Scientist: This target shows a binder three surfaces at once: a helical face rich in acids (E37, E47, E51, D52), a small greasy strand stretch around V25 and A26, and a tight P22-G23 loop that offers little but shape. How does one antibody satisfy all three? The target is the HicB-like antitoxin domain-containing protein from Pseudomonadota; HicB antitoxins neutralize HicA toxins.

Target sequence: MRYAIVIERAGNNFSGYVPDLPGCVATGATVEETETELLSAIQFHLEGLREDGVAAPAAESIVEYVFVPAQPCAPGDAPQAARP

Starting design, an antibody Fv with heavy and light chains: VH: QVQLQESGPGLVKPSETLSLTCTVSGGSISNGIIYWGWIRQPPGKGLEWIGSIDFNGKTYYNPSLKSRVTISVDTSKNQFSLKMNSMTAADTAVYYCARENPLIGPDSKHYATFYIDYWGQGTLVTVSS VL: QSALTQPPSVSGAPGQRVAISCTGSSAYISPRTAVHWYQQLPRTAPKLLIYGNSNRPSGVPDRFSGSQSGTSASLVITGLQPEDEADYFCQSYAYRNNVFVFGTGTKVTVL

In silico complex, binder last:
């Protein structure tokens, strides 16, 4: 089963969360460390749910990267050698 | 230092809607792991959690209040808000906004849990005709 | 009634020890959950006193301590001071349905 994760810069370190598992979070000095800690938090959370007889939440979130094309130049812009 | 300040009317008529705003200063509301909440306390009584919201707008509500509560967030103003419909005298209380911080263990071996590390000053809301 | 039950009041003389219990079902207090505690001085907002069962935030004296065992948690105040006269609330988070619950509250009186 795959859960989406989000890792954000948080000042001098990183924080990570799981959209489908509220409050399942981790921090780390690097993105890689944060991902590793978040995996541990996910596994521990799911183990607790299993012990309580509660079904794991569905992994429904989808995270995508989209390409955003560059904006075209304003009309009338010329490739001018005005720059040094 | 994070500070939270409630604002809104102190008097609401029965059956009308309460609208409160919490302004956050000394820190950003845009954080993926922090939740923002509303708690109330009737005079001389205990604390009751109303609901919480994350910076993406996902909400969680006290089941006993869910049908008449809406919490929203405005990250551009660093604010979050409470609306509560159909107010009655039983809703007279001090209303607090709060920052809800997740507990992060050294090895991440615990369930998700939240505690409140910063409270607003509270605002008294009286429901009276 | 409430998911977390506390005694309505406890009292002690200055310098003595008082303990406040917080009990609930395993949905709210268990080895995989944590209990947090708040102090509310008269006419003020609550403030965080203990989090994660036993952790003290900066500025909280070490005479305050917390523990959890089974479906019960305890806040202990040693060396009771007059300024400790306040209301104390435990709080938990039910991760199964994402609900915050507060205890019924305990008034500590310093004799």
């Amino acid at each position: 089963m795959r859960y989406a994760i989000v890792i954000e810069r948080a000042g001098n370190n990183f924080s990570g969360y799981v959209p489908d598992l509220p409050g399942c979070v981790a921090t780390g000095a690097t993105v890689e460390e944060t991902e590793t800690e978040l995996l541990s938090a996910i596994q521990f959370h799911l183990e607790g749910l299993r012990e309580d007889g509660v079904a794991a939440p569905a992994a429904e979130s989808i995270v995508e990267y989209v390409f955003v094309p560059a904006q075209p130049c304003a009309p009338g812009d010329a490739p001018q050698a005005a720059r040094p | 230092q994070v500070q939270l300040q409630e604002s809104g009317p102190g008097l609401v008529k029965p059956s009308e809607t309460l609208s409160l705003t919490c302004t956050v200063s000394g820190g950003s509301i845009s954080n993926g792991i922090i939740y923002w909440g509303w708690i109330r306390q009737p005079p001389g009584k205990g604390l009751e959690w109303i609901g919480s919201i994350d910076f993406n707008g996902k909400t969680y509500y006290n089941p006993s209040l869910k049908s008449r509560v809406t919490i929203s967030v405005d990250t551009s103003k660093n604010q979050f808000s409470l609306k509560m419909n159909s107010m009655t005298a039983a809703d007279t209380a001090v209303y607090y906004c709060a920052r809800e911080n997740p507990l992060i263990g050294p090895d991440s071996k615990h369930y998700a849990t939240f505690y409140i590390d910063y409270w607003g000053q509270g605002t008294l809301v009286t429901v009276s005709s | 009634q409430s998911a977390l039950t506390q005694p309505p009041s406890v009292s002690g003389a200055p310098g003595q020890r008082v303990a406040i219990s917080c009990t609930g079902s395993s949905a709210y207090i268990s080895p995989r959950t944590a209990v947090h505690w708040y102090q509310q001085l008269p006419r003020t907002a609550p403030k965080l006193l203990i989090y994660g069962n036993s952790n003290r935030p900066s500025g909280v004296p070490d005479r305050f301590s917390g523990s959890q065992s089974g479906t019960s948690a305890s806040l202990v105040i040693t060396g009771l001071q007059p300024e400790d006269e306040a209301d104390y609330f435990c709080q938990s988070y039910a991760y199964r349905n994402n609900v915050f619950v507060f205890g019924t509250g305990t008034k500590v009186t310093v004799l």

Colleague: Residues are numbered sequentially along each chain, not by an antibody scheme. Nobody has measured binding here: the structures and the effects I describe all come out of a structure prediction model. In the starting model, heavy Y60 sits against target P22, heavy I104 against V25, and light R32 pairs with E47 and E51.

Scientist: Start with heavy A112S, in CDR-H3. In which direction does the mutation push binding?

Colleague: Upward, by prediction. A112 rests on target G23. In the variant, S112 hydrogen-bonds to H45 instead, and nearby H110 now reaches S40. Some contacts go, including heavy Y111 on G48. My inference is that a small hydroxyl suits this polar spot better than a methyl group. S112 is carried forward.

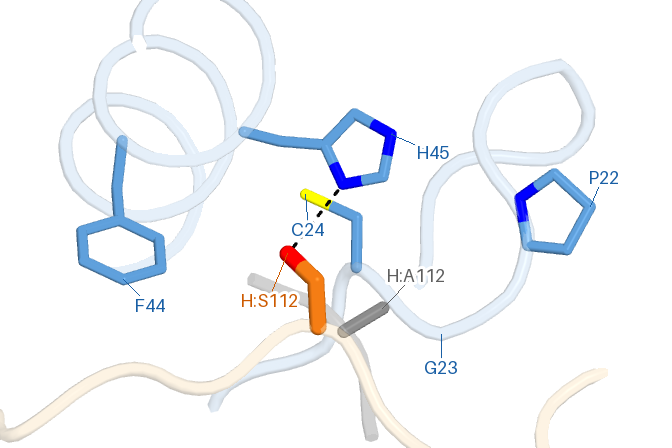
Heavy A112S in close-up, with the old side chain gray, the new one orange and target residues P22, G23, C24, F44 and H45 blue. Only one of the repeated predictions is pictured each time, with dashes for its possible hydrogen bonds; the discussion ignores those that don't recur across predictions.

Scientist: Next, heavy Y111F in CDR-H3 together with light R96L in CDR-L3. Does predicted binding drop?

Colleague: Yes, a long way. Heavy Y111 only grazes G23 and F44, and F111 loses even that. Light R96 packs against D52 and V54 and forms a salt bridge with D52; L96 keeps the packing but not the salt bridge. Leucine has no charge to offer an acid, which probably hurts, though the pair can't be separated. Both mutations are dropped.

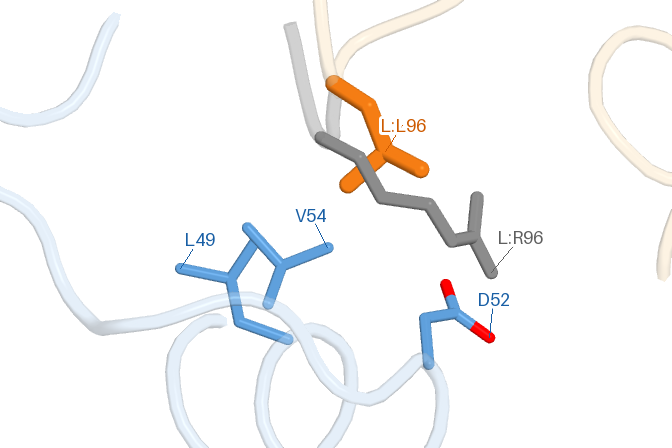
Light R96L in close-up, with target residues L49, D52 and V54.

Scientist: Heavy S108R, in CDR-H3, comes with light Y93F, in CDR-L3. A labmate thinks this variant binds more poorly than the best design so far. Is that so?

Colleague: The model agrees with your labmate: binding is predicted to be weaker. Yet the contacts look good. S108 hydrogen-bonds to target E37, and R108 swaps that for a salt bridge and packing on the same residue. Light F93 skims P22 just as Y93 does. Nothing in the contacts explains the loss, so the lesson is modest: an extra charge pair doesn't guarantee a gain. S108 and Y93 stay.

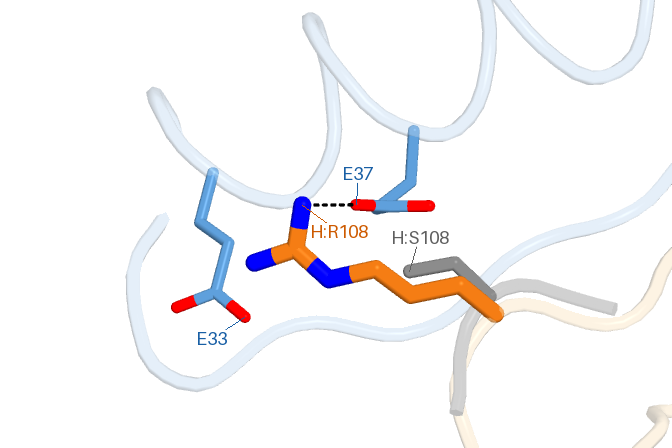
Heavy S108R in close-up, with target residues E33 and E37.

Scientist: Now heavy L103M in CDR-H3, with light Y93A. Is binding preserved, improved or reduced?

Colleague: Reduced, and heavily, in the prediction. Before the change, heavy L103 brushes V25 and light Y93 brushes P22. Afterwards the model can't settle on a reliable placement for the variant, so there are no new contacts to interpret. Alanine does strip the whole ring from position 93, but the methionine changes too, and neither can be blamed alone. The best design so far is unchanged.

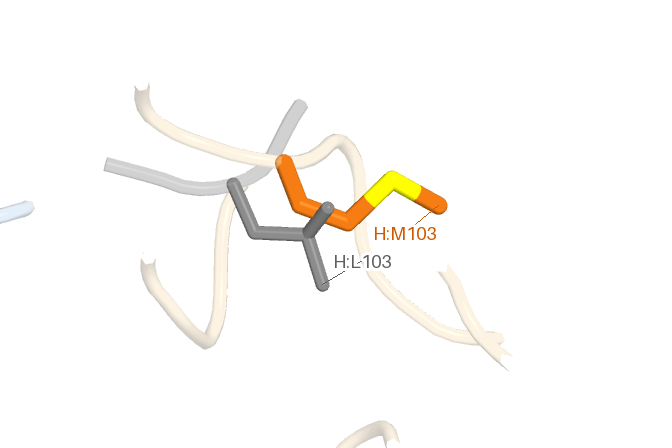
Heavy L103M in close-up; no target residue is close enough to be drawn.

Scientist: Would heavy Y35L in CDR-H1, paired with light Y93N, compromise the hold on the target?

Colleague: Very likely; the predicted hold is far weaker. Heavy Y35 lies against target P22, whereas L35 finds no lasting contact, and neither does light N93. Losses spread further: heavy F114 leaves P22, and light Y95 leaves H45. Proline often pairs well with aromatic rings, and this variant removes two near P22, a plausible reason for the fall. Neither mutation is kept.

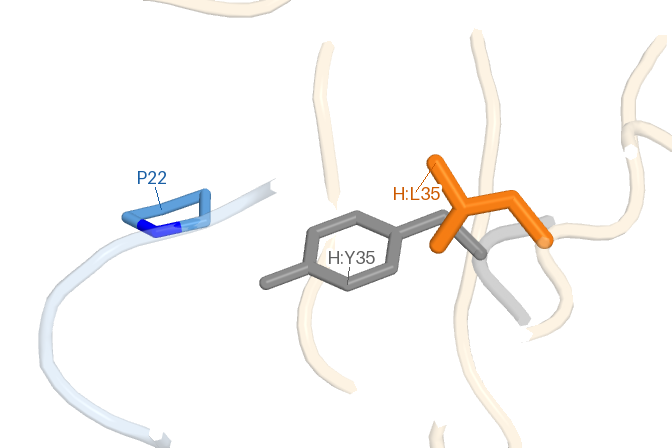
Heavy Y35L in close-up, with target residue P22.

Scientist: Light Y93L comes alone. Does it strengthen binding?

Colleague: No, predicted binding gets much weaker, and this time one mutation carries all the blame. Y93 only grazes P22, and L93 loses that touch. Across the interface, heavy S108 lets go of E37 and heavy H110 lets go of S40, while heavy S112 gains contacts at G23 and C24. Leucine is greasy but not aromatic, so the ring itself may matter here. Still, so slight a contact doesn't account for so large an effect. Y93 remains.

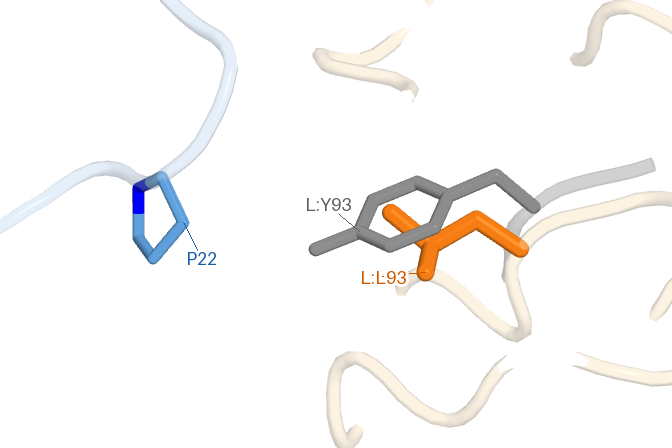
Light Y93L in close-up, with target residue P22.

Scientist: Then heavy I33P in CDR-H1 with heavy I104Y in CDR-H3. Which way does binding go?

Colleague: Upward, according to the model. P33 stays packed on target Y17, as I33 was. The visible change is at 104: isoleucine covers V25 alone, while tyrosine spreads over S15, V25, A26 and T27. A larger aromatic side chain probably suits this shallow strand surface, although the gain belongs to the pair. It comes despite light R32 losing its packing on E47 and light R96 its packing on V54. Both mutations are carried forward.

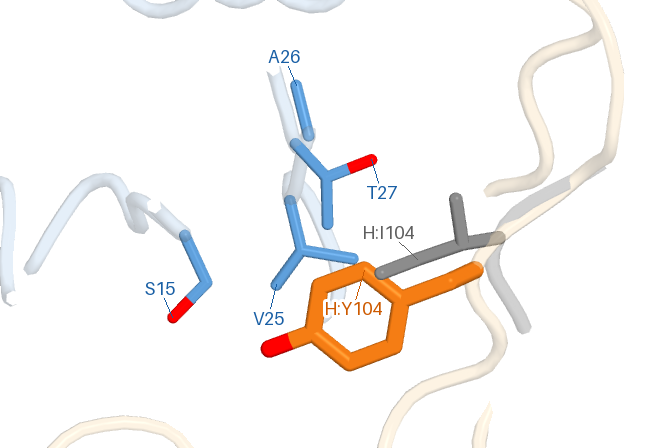
Heavy I104Y in close-up, with target residues S15, V25, A26 and T27.

Scientist: Heavy S108N with light Y93N: does predicted binding drop?

Colleague: Yes, far down. S108 hydrogen-bonds to E37 and Y93 skims P22 in the best design so far, but the model gives no trustworthy arrangement for the variant. Asparagine is polar like serine, only bulkier, so polarity alone doesn't rescue position 108. With Y93 lost as well, the cause stays open. Both original residues stay.

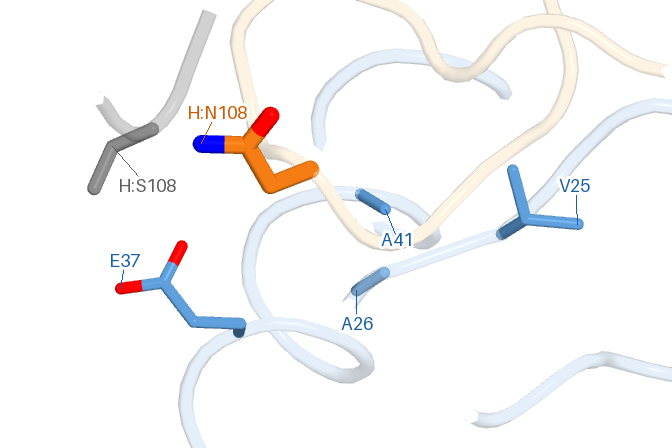
Heavy S108N in close-up, the variant laid onto the earlier design's pose, with target residues V25, A26, E37 and A41.

Scientist: Light R96K and light N98Y, both in CDR-L3. My labmate again expects poorer binding than the best design so far. Is that right?

Colleague: Not by this prediction; binding is comparable. K96 keeps the salt bridge with D52 and the packing on L49 and D52, and adds V54. Y98 packs on P22, which N98 merely skims. Lysine carries the same positive charge as arginine, which probably explains why the swap is tolerated. The extra proline contact brings no visible benefit. The design keeps R96 and N98.

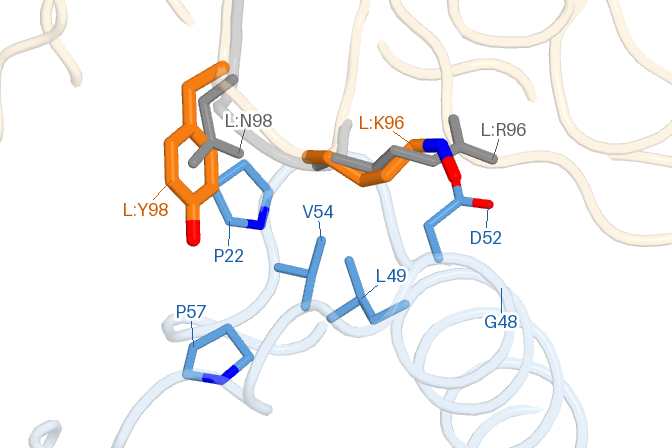
Light R96K and N98Y in close-up, with target residues P22, G48, L49, D52, V54 and P57.

Scientist: Two changes in CDR-H3: heavy Y104Q and heavy H110F. Preserved, improved or reduced?

Colleague: Reduced, and by a large margin in the model. Q104 gains hydrogen bonds to T27, side chain and backbone, but gives up the packing on S15 and V25. F110 still packs on S40, A41 and F44, yet loses the hydrogen bond H110 makes to S40. I infer that greasy cover over V25 is worth more than glutamine's polar contacts, with the caveat that H110F may share the damage. Y104 and H110 stay.

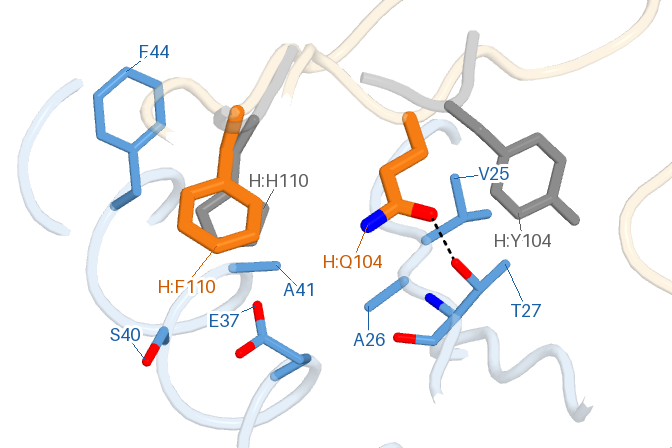
Heavy Y104Q and H110F in close-up, with target residues V25, A26, T27, E37, S40, A41 and F44.

Scientist: Would light S30G, in CDR-L1, compromise the hold?

Colleague: Unlikely; the predicted hold stays about the same. Neither S30 nor G30 has a lasting contact with the target, so there is little to lose directly. Heavy H110 does drop its packing on F44, without visible cost. S30 is retained.

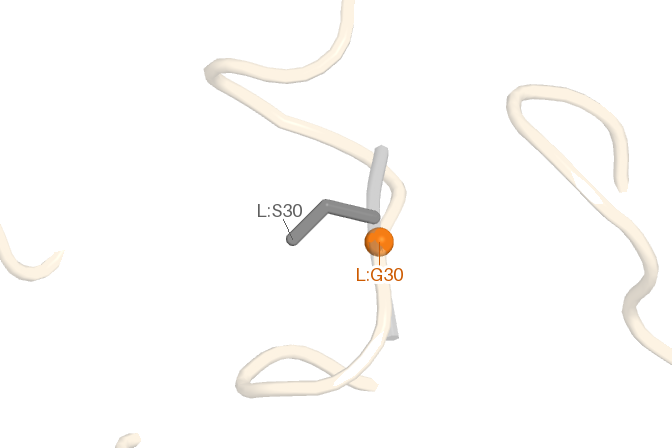
Light S30G in close-up; no target residue is close enough to be drawn.

Scientist: Light Y93Q with light R96T. Does that strengthen binding?

Colleague: No, the model has it far weaker. Q93 loses the brush with P22. T96 still packs on D52 and gains V54, but loses L49 and the salt bridge with D52. Heavy H110 also releases S40 and F44. Threonine is neutral, so the missing positive charge is a reasonable suspect, alongside the missing ring at 93. Neither mutation goes forward.

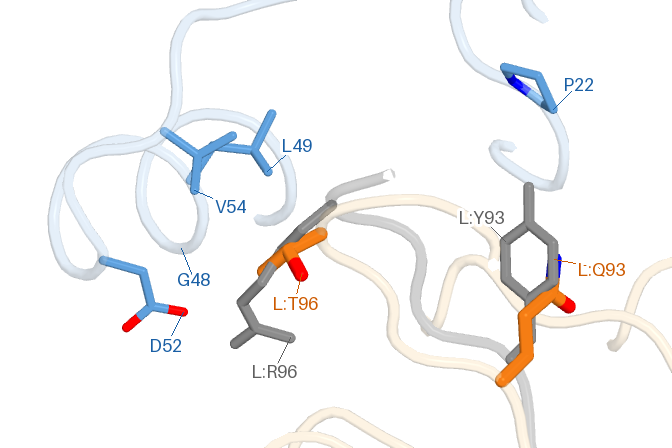
Light R96T and Y93Q in close-up, with target residues P22, G48, L49, D52 and V54.

Scientist: And heavy D107N, in CDR-H3: which direction?

Colleague: Nowhere; predicted binding stays put. D107 has no lasting target contact and N107 finds none. Removing this negative charge, at a site that doesn't touch the target, seems to matter little. D107 stays.

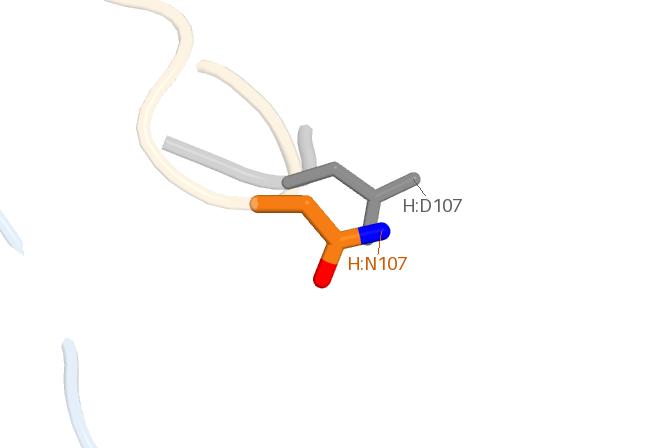
Heavy D107N in close-up; no target residue is close enough to be drawn.

Scientist: Judge light Y95E, in CDR-L3. Does binding drop?

Colleague: Yes, steeply, by prediction. Y95 packs on target H45, G48 and L49, while the variant has no dependable modelled placement. Glutamate trades a broad ring for a negative charge beside an already acidic helix, a likely poor match. As a single mutation, it isolates the position: Y95 matters, and it stays.

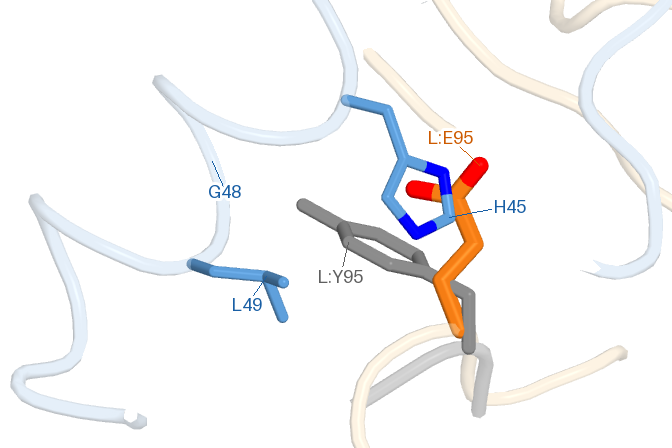
Light Y95E in close-up, the variant laid onto the earlier design's pose, with target residues H45, G48 and L49.

Scientist: Heavy D54N in CDR-H2 plus heavy N101S in CDR-H3. Is this variant poorer than the best design so far?

Colleague: No, it is predicted to bind more strongly. Neither position touches the target steadily, before or after. Elsewhere, heavy P102 adds packing on G23 and light R96 regains V54. How the mutations would cause that, the contacts don't say, nor which one matters. Both are carried forward.

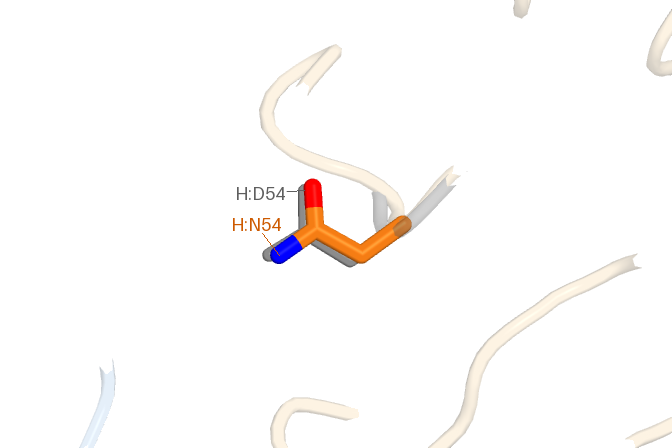
Heavy D54N in close-up; no target residue is close enough to be drawn.

Scientist: Heavy T113S, in CDR-H3: preserved, improved or reduced?

Colleague: Preserved, as far as the model can tell. S113 grazes G23 just as T113 does. Heavy Y104 gains a hydrogen bond to S15, but without a clear benefit. T113 stays.

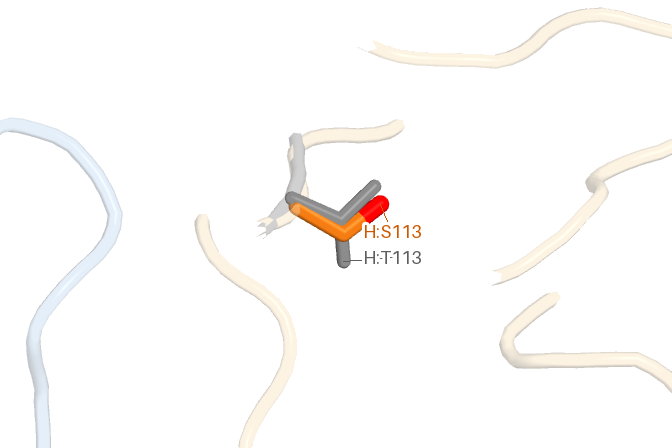
Heavy T113S in close-up; no target residue is close enough to be drawn.

Scientist: So which design ends up on top?

Colleague: The one carrying heavy I33P, D54N, I104Y, N101S and A112S, with the light chain untouched. It is predicted to bind far better than the starting design.

Final design, heavy and light: VH: QVQLQESGPGLVKPSETLSLTCTVSGGSISNGPIYWGWIRQPPGKGLEWIGSINFNGKTYYNPSLKSRVTISVDTSKNQFSLKMNSMTAADTAVYYCARESPLYGPDSKHYSTFYIDYWGQGTLVTVSS VL: QSALTQPPSVSGAPGQRVAISCTGSSAYISPRTAVHWYQQLPRTAPKLLIYGNSNRPSGVPDRFSGSQSGTSASLVITGLQPEDEADYFCQSYAYRNNVFVFGTGTKVTVL

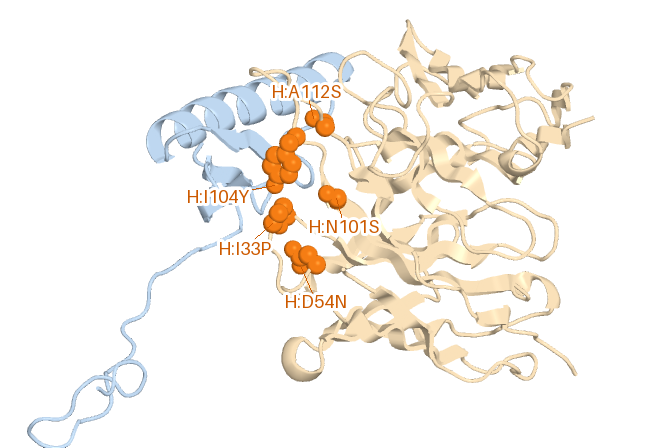
The whole final complex, target pale blue and binder pale orange, with the side chains that differ from the start as orange spheres.

Scientist: What does this target want from a binder, then?

Colleague: The predictions favor a different chemistry for each surface. Around P22 they favor aromatic rings: heavy Y35, Y60 and F114 pack there, and light Y93 sits at the edge. Every replacement tried at Y93 ranks lower, though only leucine was tested alone. Over V25, A26 and T27 they favor a broad aromatic, heavy Y104, rather than glutamine, though each change at 104 came with a partner.

On the helices, light Y95 should stay to cover H45, G48 and L49. Positive charge suits the acids: light R32 pairs with E51, and position 96 tolerates lysine but not, in the combinations tried, leucine or threonine. Small polar groups also serve, with heavy S112 on H45, S108 on E37 and H110 on S40.

Scientist: And what should a designer avoid?

Colleague: Putting a negative charge at light 95, stripping the ring from light 93, or enlarging heavy S108 just to chase E37; that last warning is weaker, because light Y93 changed each time too. Nor should anyone simply count new contacts: several variants gain some and still rank lower. And positions that don't touch the target aren't always silent, as D54N with N101S suggests.